# Shaping a nanobody against a sponge death domain protein

The target was the death domain-containing protein from Amphimedon queenslandica.

Target sequence: MDGKPDMPDLLDWLQELVDWQTFALFLPKMEKHFVAIIDKNKVGDIPAQKIAMYDKWLRVCPEANWGHVIKALEKAKEEELVKKVKKKLGVMESVDESTGMKKL

Starting nanobody, numbered sequentially rather than by an antibody scheme: QVQLQESGGGLVQPGGSLRLSCAASGDFDSAYAVGWYRQAPGHQRELVAVKFPDSGPFYTESVKGRFTISRDNARKMVYLQMNSLKPEDTAVYYCNALRLDDDDTDFEMYQYWGQGTQVTVSS

Structure prediction before any mutation:
């Protein structure tokens, strides 16, 4: 299904994510107090908070994968980002199929 | 306690190149993620590039293929090579260093900024 996310791809693919706090709480192994500490540090510095959040998640969840990201985005109601991540992974671009660019 | 000082900004024609430098001092080490942000007049500061300790760099879409971030840990230097410059690259560029210290019960964020260096791309 999904490879292991790395910091550059998380930053790039989730560039439009502003409500990172809600998203983070749906990630496996991402505990509420980590989110609270990051949120209180650098208030209003969303890029730094997102970097810290991704970095902490990848440290506490060695089994992290893009399926976890997609599910957390769905639970956070980030539907446009769900589409973007699926497109980047090629889930909606099955070449050689009769459907061409889209599967549904 | 990290101090960052940028240099290398200036006025350049479209299509030209500049190399920005950032000298770090204090308790700076290889565990910091290092990066460059920029701020044009009337805009929020935006992330341009970041180099992580253990993975490849990130570049914002508008600079991919034109800008290269690098670091020299022995000299405590961070660089941004900017090629094929465009007028929309005009901004104050800021060096940034970010580190998480982590333990089982808590963790701390350390972030430091330089004072900025002006880059102006104009004919």
């Amino acid at each position: 299904m999904d490879g292991k996310p790395d910091m550059p791809d998380l930053l790039d693919w989730l560039q439009e994510l502003v409500d990172w706090q809600t998203f983070a709480l749906f990630l496996p192994k991402m505990e509420k107090h980590f989110v609270a500490i990051i949120d209180k540090n650098k208030v209003g510095d969303i890029p730094a908070q997102k970097i810290a959040m991704y970095d902490k998640w990848l440290r506490v969840c060695p089994e992290a994968n893009w399926g976890h990201v997609i599910k957390a985005l769905e639970k956070a109601k980030e539907e446009e980002l769900v589409k973007k991540v699926k497109k980047k992974l090629g889930v909606m671009e099955s070449v050689d199929e009769s459907t061409g660019m889209k599967k549904l | 306690q990290v101090q960052l000082q940028e240099s290398g900004g200036g006025l350049v024609q479209p299509g030209g190149s500049l190399r920005l430098s950032c000298a770090a001092s204090g308790d700076f080490d290889s565990a910091y993620a290092v990066g460059w942000y920029r701020q044009a007049p009337g805009h929020q500061r935006e992330l341009v590039a970041v180099k992580f300790p253990d993975s490849g760099p990130f570049y914002t879409e508008s600079v991919k293929g034109r800008f290269t971030i690098s670091r020299d840990n022995a000299r405590k230097m961070v660089y941004l090579q900017m090629n094929s410059l465009k007028p929309e690259d005009t901004a104050v560029y800021y060096c940034n260093a970010l580190r998480l210290d982590d333990d089982d019960t808590d963790f701390e964020m350390y972030q430091y900024w330089g004072q900025g260096t002006q880059v102006t791309v104009s004919s």

All structures were computer models, and all effects on binding were predicted from them, not measured.

## The CDR2 and CDR3 contact patches

Round 1 tested Phe58Pro + Met109Ser, and the predicted result was a loss of binding relative to the starting design, which remained the template. Binder Phe58 had rested against target Pro8, Leu11 and Asp12, whereas proline made no lasting contact. Ser109 traded methionine's packing against target Ile38, Asn41 and Ala52 for a hydrogen bond to Lys42. Giving up packing in both loops probably outweighed the new contacts.

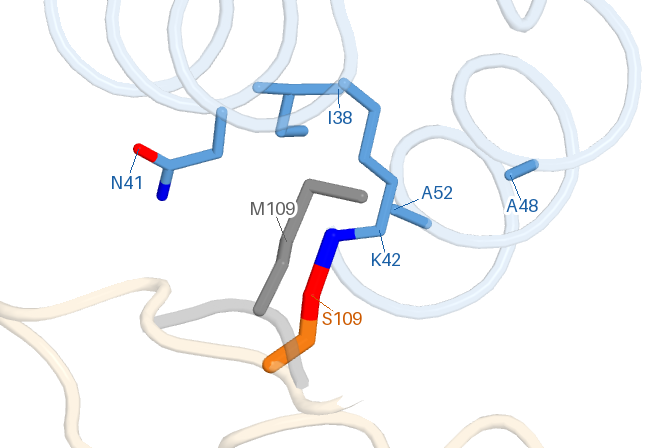
Met109Ser near target Ile38, Asn41, Lys42 and Ala52, with the old side chain gray, the new one orange and target residues blue. Dashes in these pictures mark polar contacts in a single prediction; the discussion ignores those that don't recur across predictions.

Following Leu98Phe in round 2, the binder was expected to bind about as tightly as the template, which was kept. Leucine had touched target Ala48 and Ile51, while the ring touched only Ile51. Contacts gained and lost elsewhere apparently balanced out.

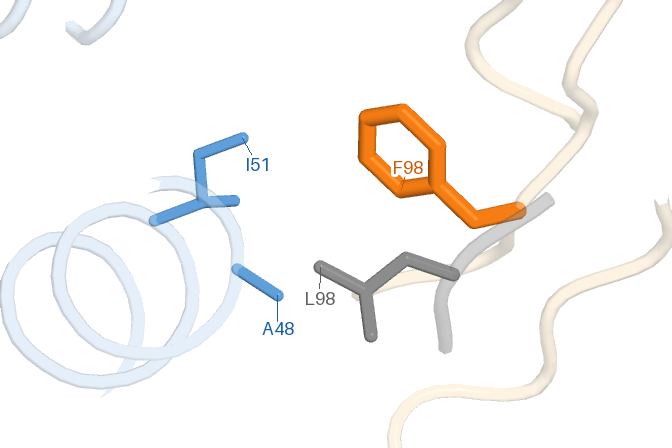
Leu98Phe beside target Ala48 and Ile51.

In round 3, the Phe58Leu + Leu100Phe variant's modelled affinity was far lower than the template's. Binder Leu58 kept the same partners, and Phe100 added target Ile51 to Ala52 and Asp55, so the local contacts did not explain the drop. Elsewhere, binder Tyr37 left target Pro47, and binder Phe107 left target Phe34 and Lys56.

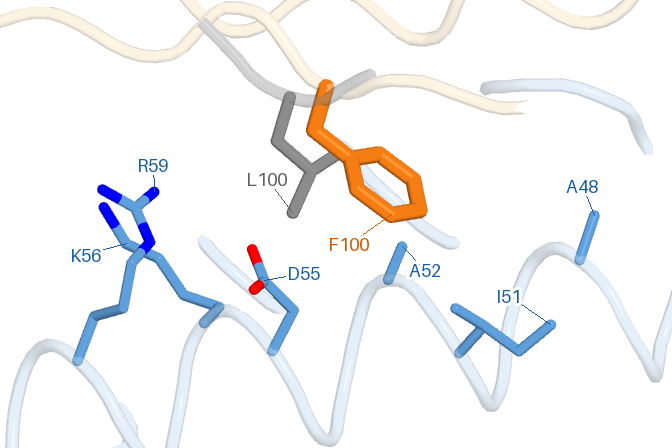
Leu100Phe among target Ile51, Ala52 and Asp55.

Round 4 examined Phe58Gln + Leu100Glu, and the result was a large predicted loss. The binder could not be placed reliably, so no new contacts could be read. Both mutations replaced hydrophobic side chains with polar ones, which are costly to strip of water and may have suited these patches poorly.

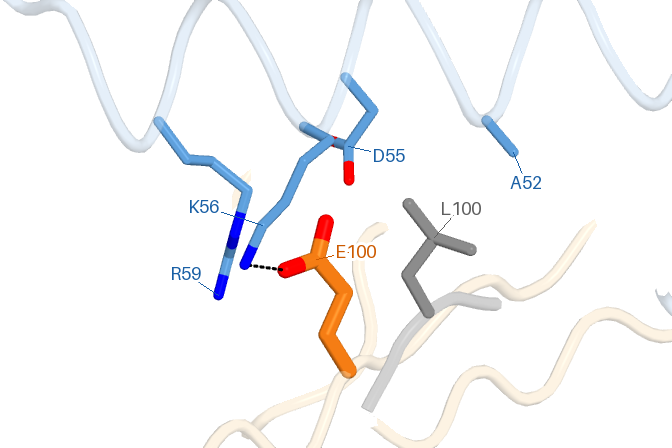
Leu100Glu with target Ala52, Asp55, Lys56 and Arg59.

Following Ser55Tyr + Met109Tyr in round 5, the binder was predicted to bind more tightly, and it became the template. Binder Ser55 had only grazed target Met7 and Pro8, but tyrosine lay against both and against Asp6. Tyr109 preserved methionine's packing with target Ile38, Asn41 and Ala52 and added a hydrogen bond to the Ile38 backbone. Tyrosine's broad ring and polar tip plausibly suited these mixed surfaces, although neither mutation could be credited alone. Binder Tyr32 also gained a hydrogen bond to target Asp55.

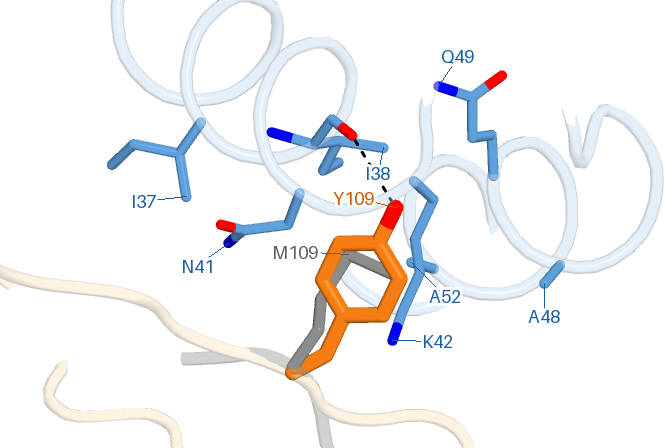
Met109Tyr beside target Ile38, Asn41 and Ala52.

In round 6, the computed affinity of Phe52Ile + Tyr109Trp was lower than that of the new template. Binder Ile52 still reached target Met7 and Ile51 but no longer Leu11. Trp109 shifted toward target Lys42, Ala48 and Gln49, giving up Ala52 and Ile38, including the backbone hydrogen bond. Either change could have been responsible.

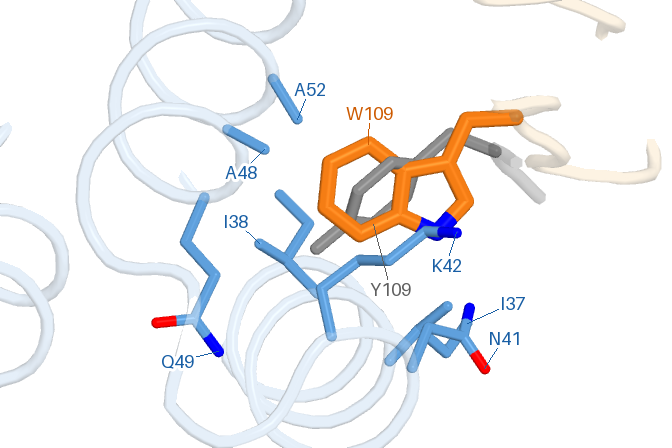
Tyr109Trp among target Ile38, Asn41, Lys42, Ala48 and Gln49.

Round 7 tested Gly56Ser + Phe58Pro, and predicted binding fell far below the template's. Binder position 56 lost its faint touch on target Pro8, position 58 lost Leu11 and Asp12, and the whole nanobody shifted. Glycine permits unusual backbone angles and proline restricts them, so the pair may have distorted CDR2 as well as removing a ring.

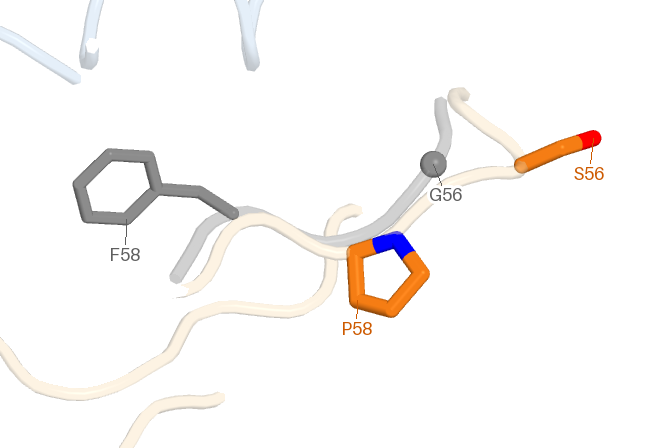
Gly56Ser + Phe58Pro, with the old binder overlaid on the new pose.

## CDR3 along the target helices

Following Phe107Ser + Gln111His in round 8, the binder was expected to bind far less tightly. Binder Phe107 had covered target Ile37, Ile38 and Lys56; serine hydrogen-bonded to Lys56 but abandoned both isoleucines. His111 kept target Ala48 and added Gly44. Lost hydrophobic cover was a plausible cause, though the pairing left histidine's share unknown.

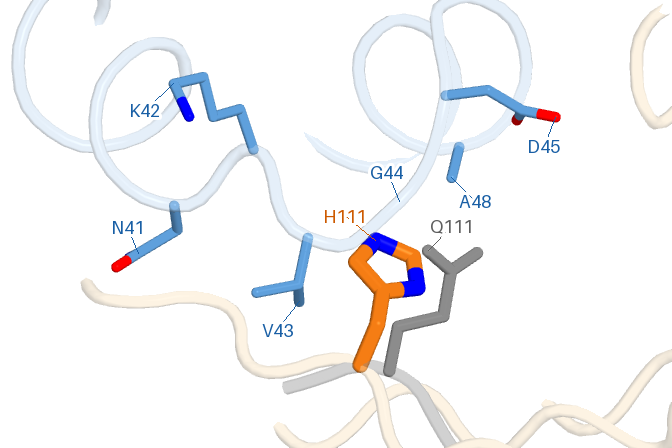
Gln111His near target Gly44, Asp45 and Ala48.

In round 9, the Asp102Glu + Tyr109Ser variant's modelled affinity seemed about the same as the template's, and it was not adopted. Binder Glu102 lost aspartate's salt bridges to target Lys56 and Arg59, and Ser109 replaced the ring's contacts with a backbone hydrogen bond to target Asn41. New contacts from binder Tyr55 to target Asp55 and Leu58 may have compensated. Evidently a large residue at binder position 109 was not indispensable.

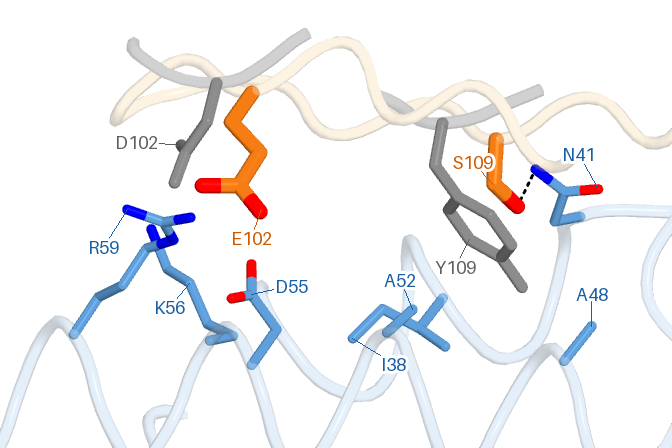
Asp102Glu + Tyr109Ser with target Ile38, Asn41, Lys56 and Arg59.

Round 10 examined Phe107Tyr, and the prediction was parity with the template, which stayed in place. The ring still lay against target Ile38 and Lys56, exchanged Ile37 for Ala52, and hydrogen-bonded to Asp55 and the Ala52 backbone. Such bonds replace ones made with water, which may be why they brought no clear benefit.

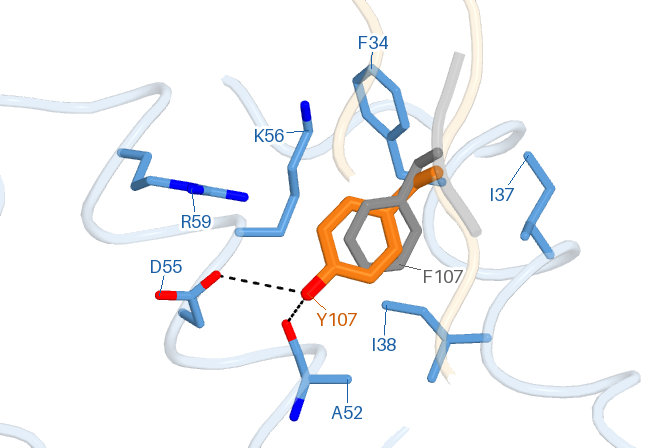
Phe107Tyr among target Ile37, Ile38, Ala52, Asp55 and Lys56.

Following Leu100Phe + Asp102Glu in round 11, the binder was predicted to hold about as tightly as before, and neither mutation was kept. Phe100 again added target Ile51, while Glu102 this time retained the salt bridges to target Lys56 and Arg59. Tolerance of Phe100 here cast suspicion on Phe58Leu in round 3, although the templates differed.

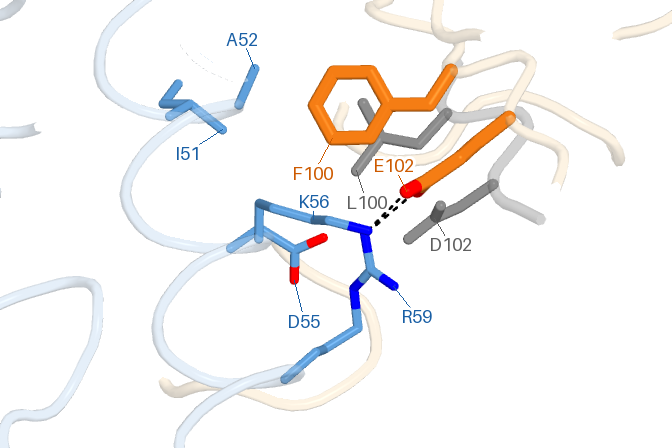
Leu100Phe + Asp102Glu near target Ile51, Asp55, Lys56 and Arg59.

## Aromatic residues around target Met7, Ile38 and Asp55

In round 12, the computed affinity of Phe52Tyr + Tyr109Asn was far lower than the template's. Binder Tyr52 kept target Met7, Leu11 and Ile51, but Asn109 held none of tyrosine's partners, and binder Asp102 and Phe107 both let go of target Lys56. Since serine had been tolerated at 109, the missing ring alone was an incomplete explanation.

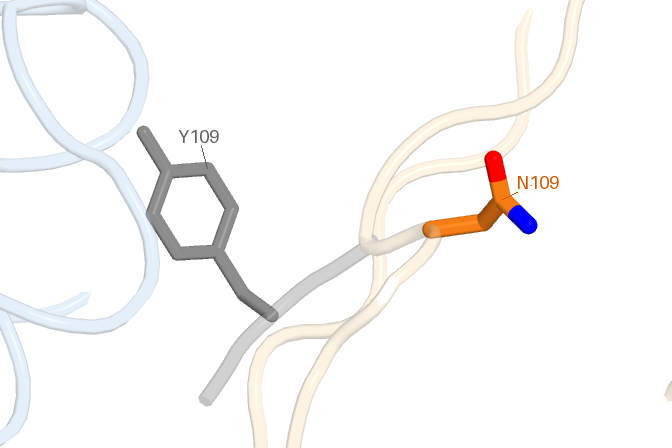
Tyr109Asn, with the old binder overlaid on the new pose.

Round 13 tested Gly56Ile + Tyr109Gln, and the result was a large loss in predicted binding. Binder Ile56 only brushed target Pro8, as glycine had, while Gln109 lost hold of target Ile38, Asn41 and Ala52. A branched residue in place of glycine may have strained CDR2, but its effect could not be separated from glutamine's.

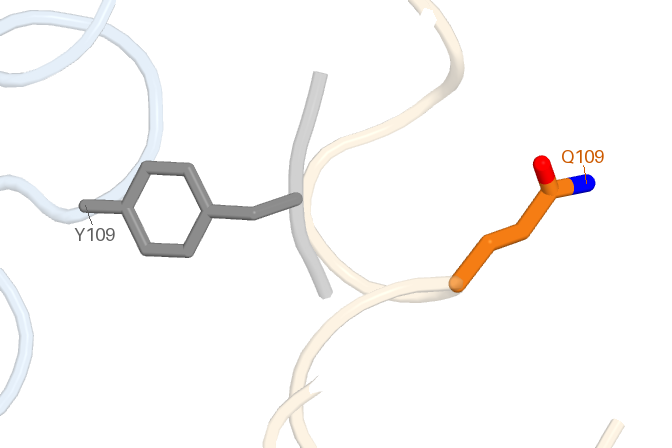
Tyr109Gln, with the earlier binder superimposed on the new pose.

Following Phe52Tyr + Leu100Phe in round 14, the binder was expected to bind much less tightly. Tyr52 hydrogen-bonded to target Asp55 and left Leu11 and Ile51, while binder Tyr32 lost its own hold on that aspartate. Phe100 made the same contacts as in round 11, where it was tolerated. This suggested that the added hydroxyl at binder position 52 fitted poorly in a hydrophobic patch.

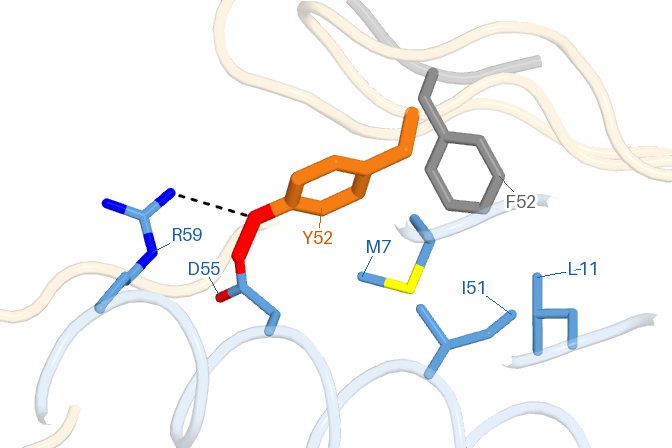
Phe52Tyr among target Met7, Leu11, Ile51 and Asp55.

In round 15, the Tyr55Lys variant's modelled affinity was lower than the template's. The ring had spanned target Asp6, Met7 and Pro8, whereas lysine scarcely reached Pro8 and formed no salt bridge with Asp6. This single mutation showed that the model preferred tyrosine here, probably for its flat packing surface.

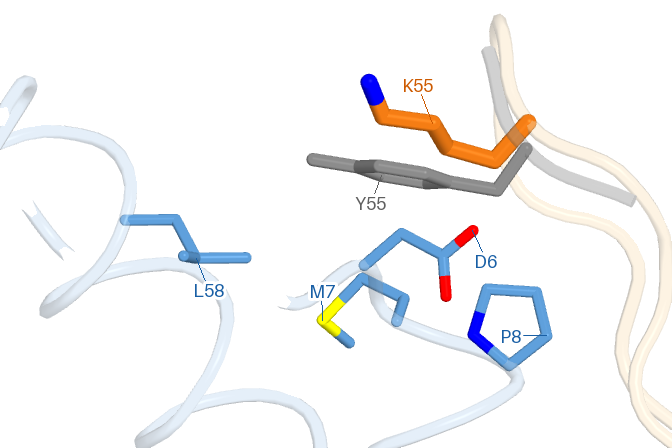
Tyr55Lys near target Asp6, Met7, Pro8 and Leu58.

Round 16 examined Tyr32Phe, and the result was a predicted gain, making this variant the template. Without its hydroxyl, the CDR1 residue lost its hydrogen bond to target Asp55 and had no stable contact at all. Binder Tyr55, however, moved from target Asp6 and Pro8 to lie against Leu58 and Asp55, hydrogen-bonding to the latter. The benefit therefore seemed indirect, with one tyrosine yielding the aspartate to another.

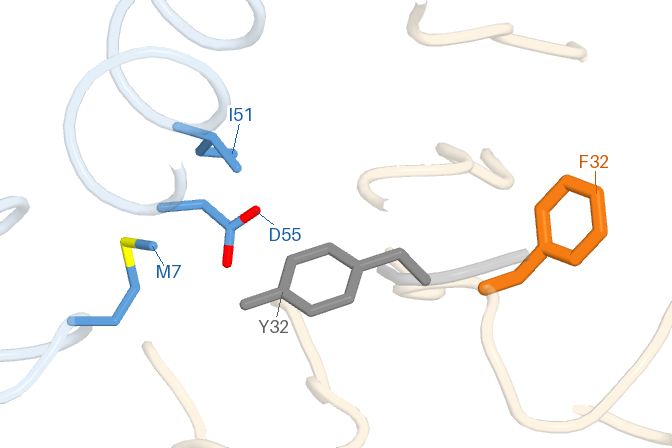
Tyr32Phe with target Met7, Ile51 and Asp55.

Following Phe52Tyr + Gln111Met in round 17, the binder was predicted to bind far less tightly than the new template. Tyr52 exchanged target Leu11 for Asp55 and hydrogen-bonded to the Ile51 backbone, while binder Tyr55 lost target Asp55 and Leu58. Met111 touched target Ala48 but could not replace glutamine's hydrogen bond to Asp45. Both mutations may have contributed.

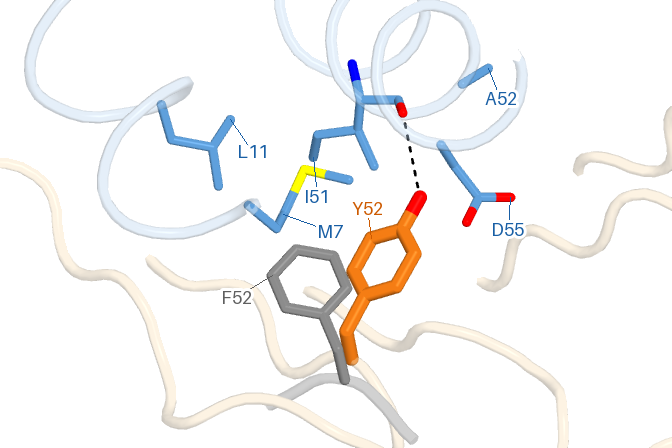
Phe52Tyr beside target Met7, Leu11, Ile51 and Asp55.

## The target's Leu11 and Ala52 patches

In round 18, the computed affinity of Pro53Ser + Phe58Tyr was higher, and both mutations entered the template. Binder position 53 had no persistent target contact before or after, and Tyr58 kept phenylalanine's partners, target Pro8, Leu11 and Asp12. These contacts did not explain the gain. A subtle reseating was possible, since binder Phe32 now met target Ile51 and Asp55, and binder Tyr37 hydrogen-bonded to target Asp45.

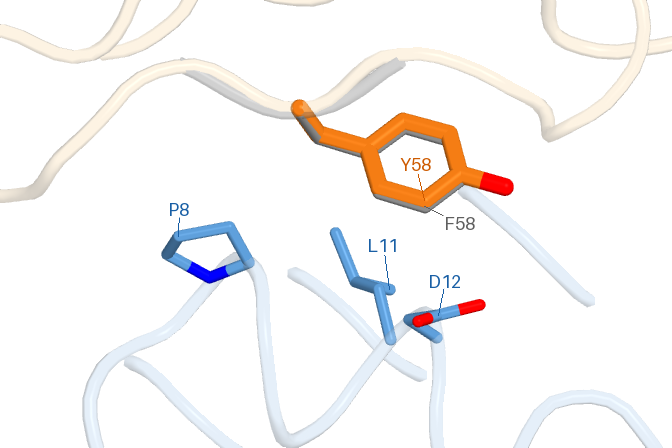
Phe58Tyr against target Pro8, Leu11 and Asp12.

Round 19 tested Leu100Tyr + Tyr109Trp, and the result was a predicted loss, leaving the template unchanged. Tyr100 kept target Arg59 and added a hydrogen bond to Asp55. In this template, binder Tyr109 had hydrogen-bonded to target Asn41, Asp55 and the backbones of Ala52 and Lys56. Tryptophan bonded to the target's Ile37 and Ile38 backbones instead, and its wider packing may not have repaid the lost network.

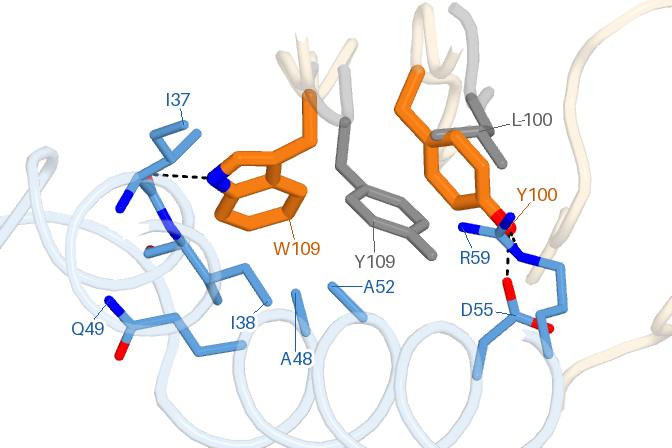
Leu100Tyr + Tyr109Trp among target Ile37, Ile38, Ala52, Asp55 and Arg59.

## The whole interface

The best design came from round 18 and carried Tyr32Phe + Pro53Ser + Ser55Tyr + Phe58Tyr + Met109Tyr. Its predicted binding was far better than the starting design's, and its interface was modelled with confidence.

Final sequence: QVQLQESGGGLVQPGGSLRLSCAASGDFDSAFAVGWYRQAPGHQRELVAVKFSDYGPYYTESVKGRFTISRDNARKMVYLQMNSLKPEDTAVYYCNALRLDDDDTDFEYYQYWGQGTQVTVSS

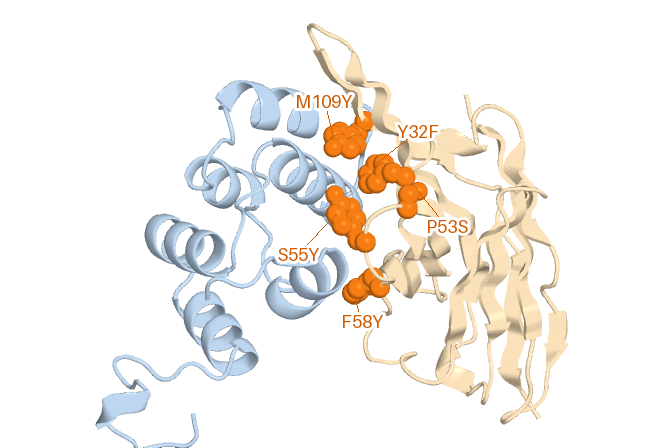
The final complex, with the target pale blue, the binder pale orange and side chains that differ from the start as orange spheres.

The predictions favored an aromatic CDR2: Phe52 on target Met7, Leu11 and Ile51, Tyr55 on target Met7, Asp55 and Leu58, and tyrosine or phenylalanine at binder position 58 over target Pro8, Leu11 and Asp12. In CDR1, they preferred phenylalanine to tyrosine at position 32.

In CDR3, they favored a ring at 107 over target Ile38 and Lys56, and hydrophobic residues at 98 and 100, where nothing tried improved on leucine. The best design also used Tyr109 for both packing and hydrogen bonds, and Gln111 as a polar partner for target Asp45. Salt bridges from binder position 102 appeared dispensable.

The predictions argued against lysine at binder position 55. On the weaker evidence of paired mutations, they also argued against replacing Phe52 or Gly56, removing the ring at 58 or 107, and placing glutamate at 100 or tryptophan, asparagine or glutamine at 109. Overall, they favored rings fitted to the target's hydrophobic patches, with each hydroxyl judged by its effect on neighboring contacts as well as by the bond it made.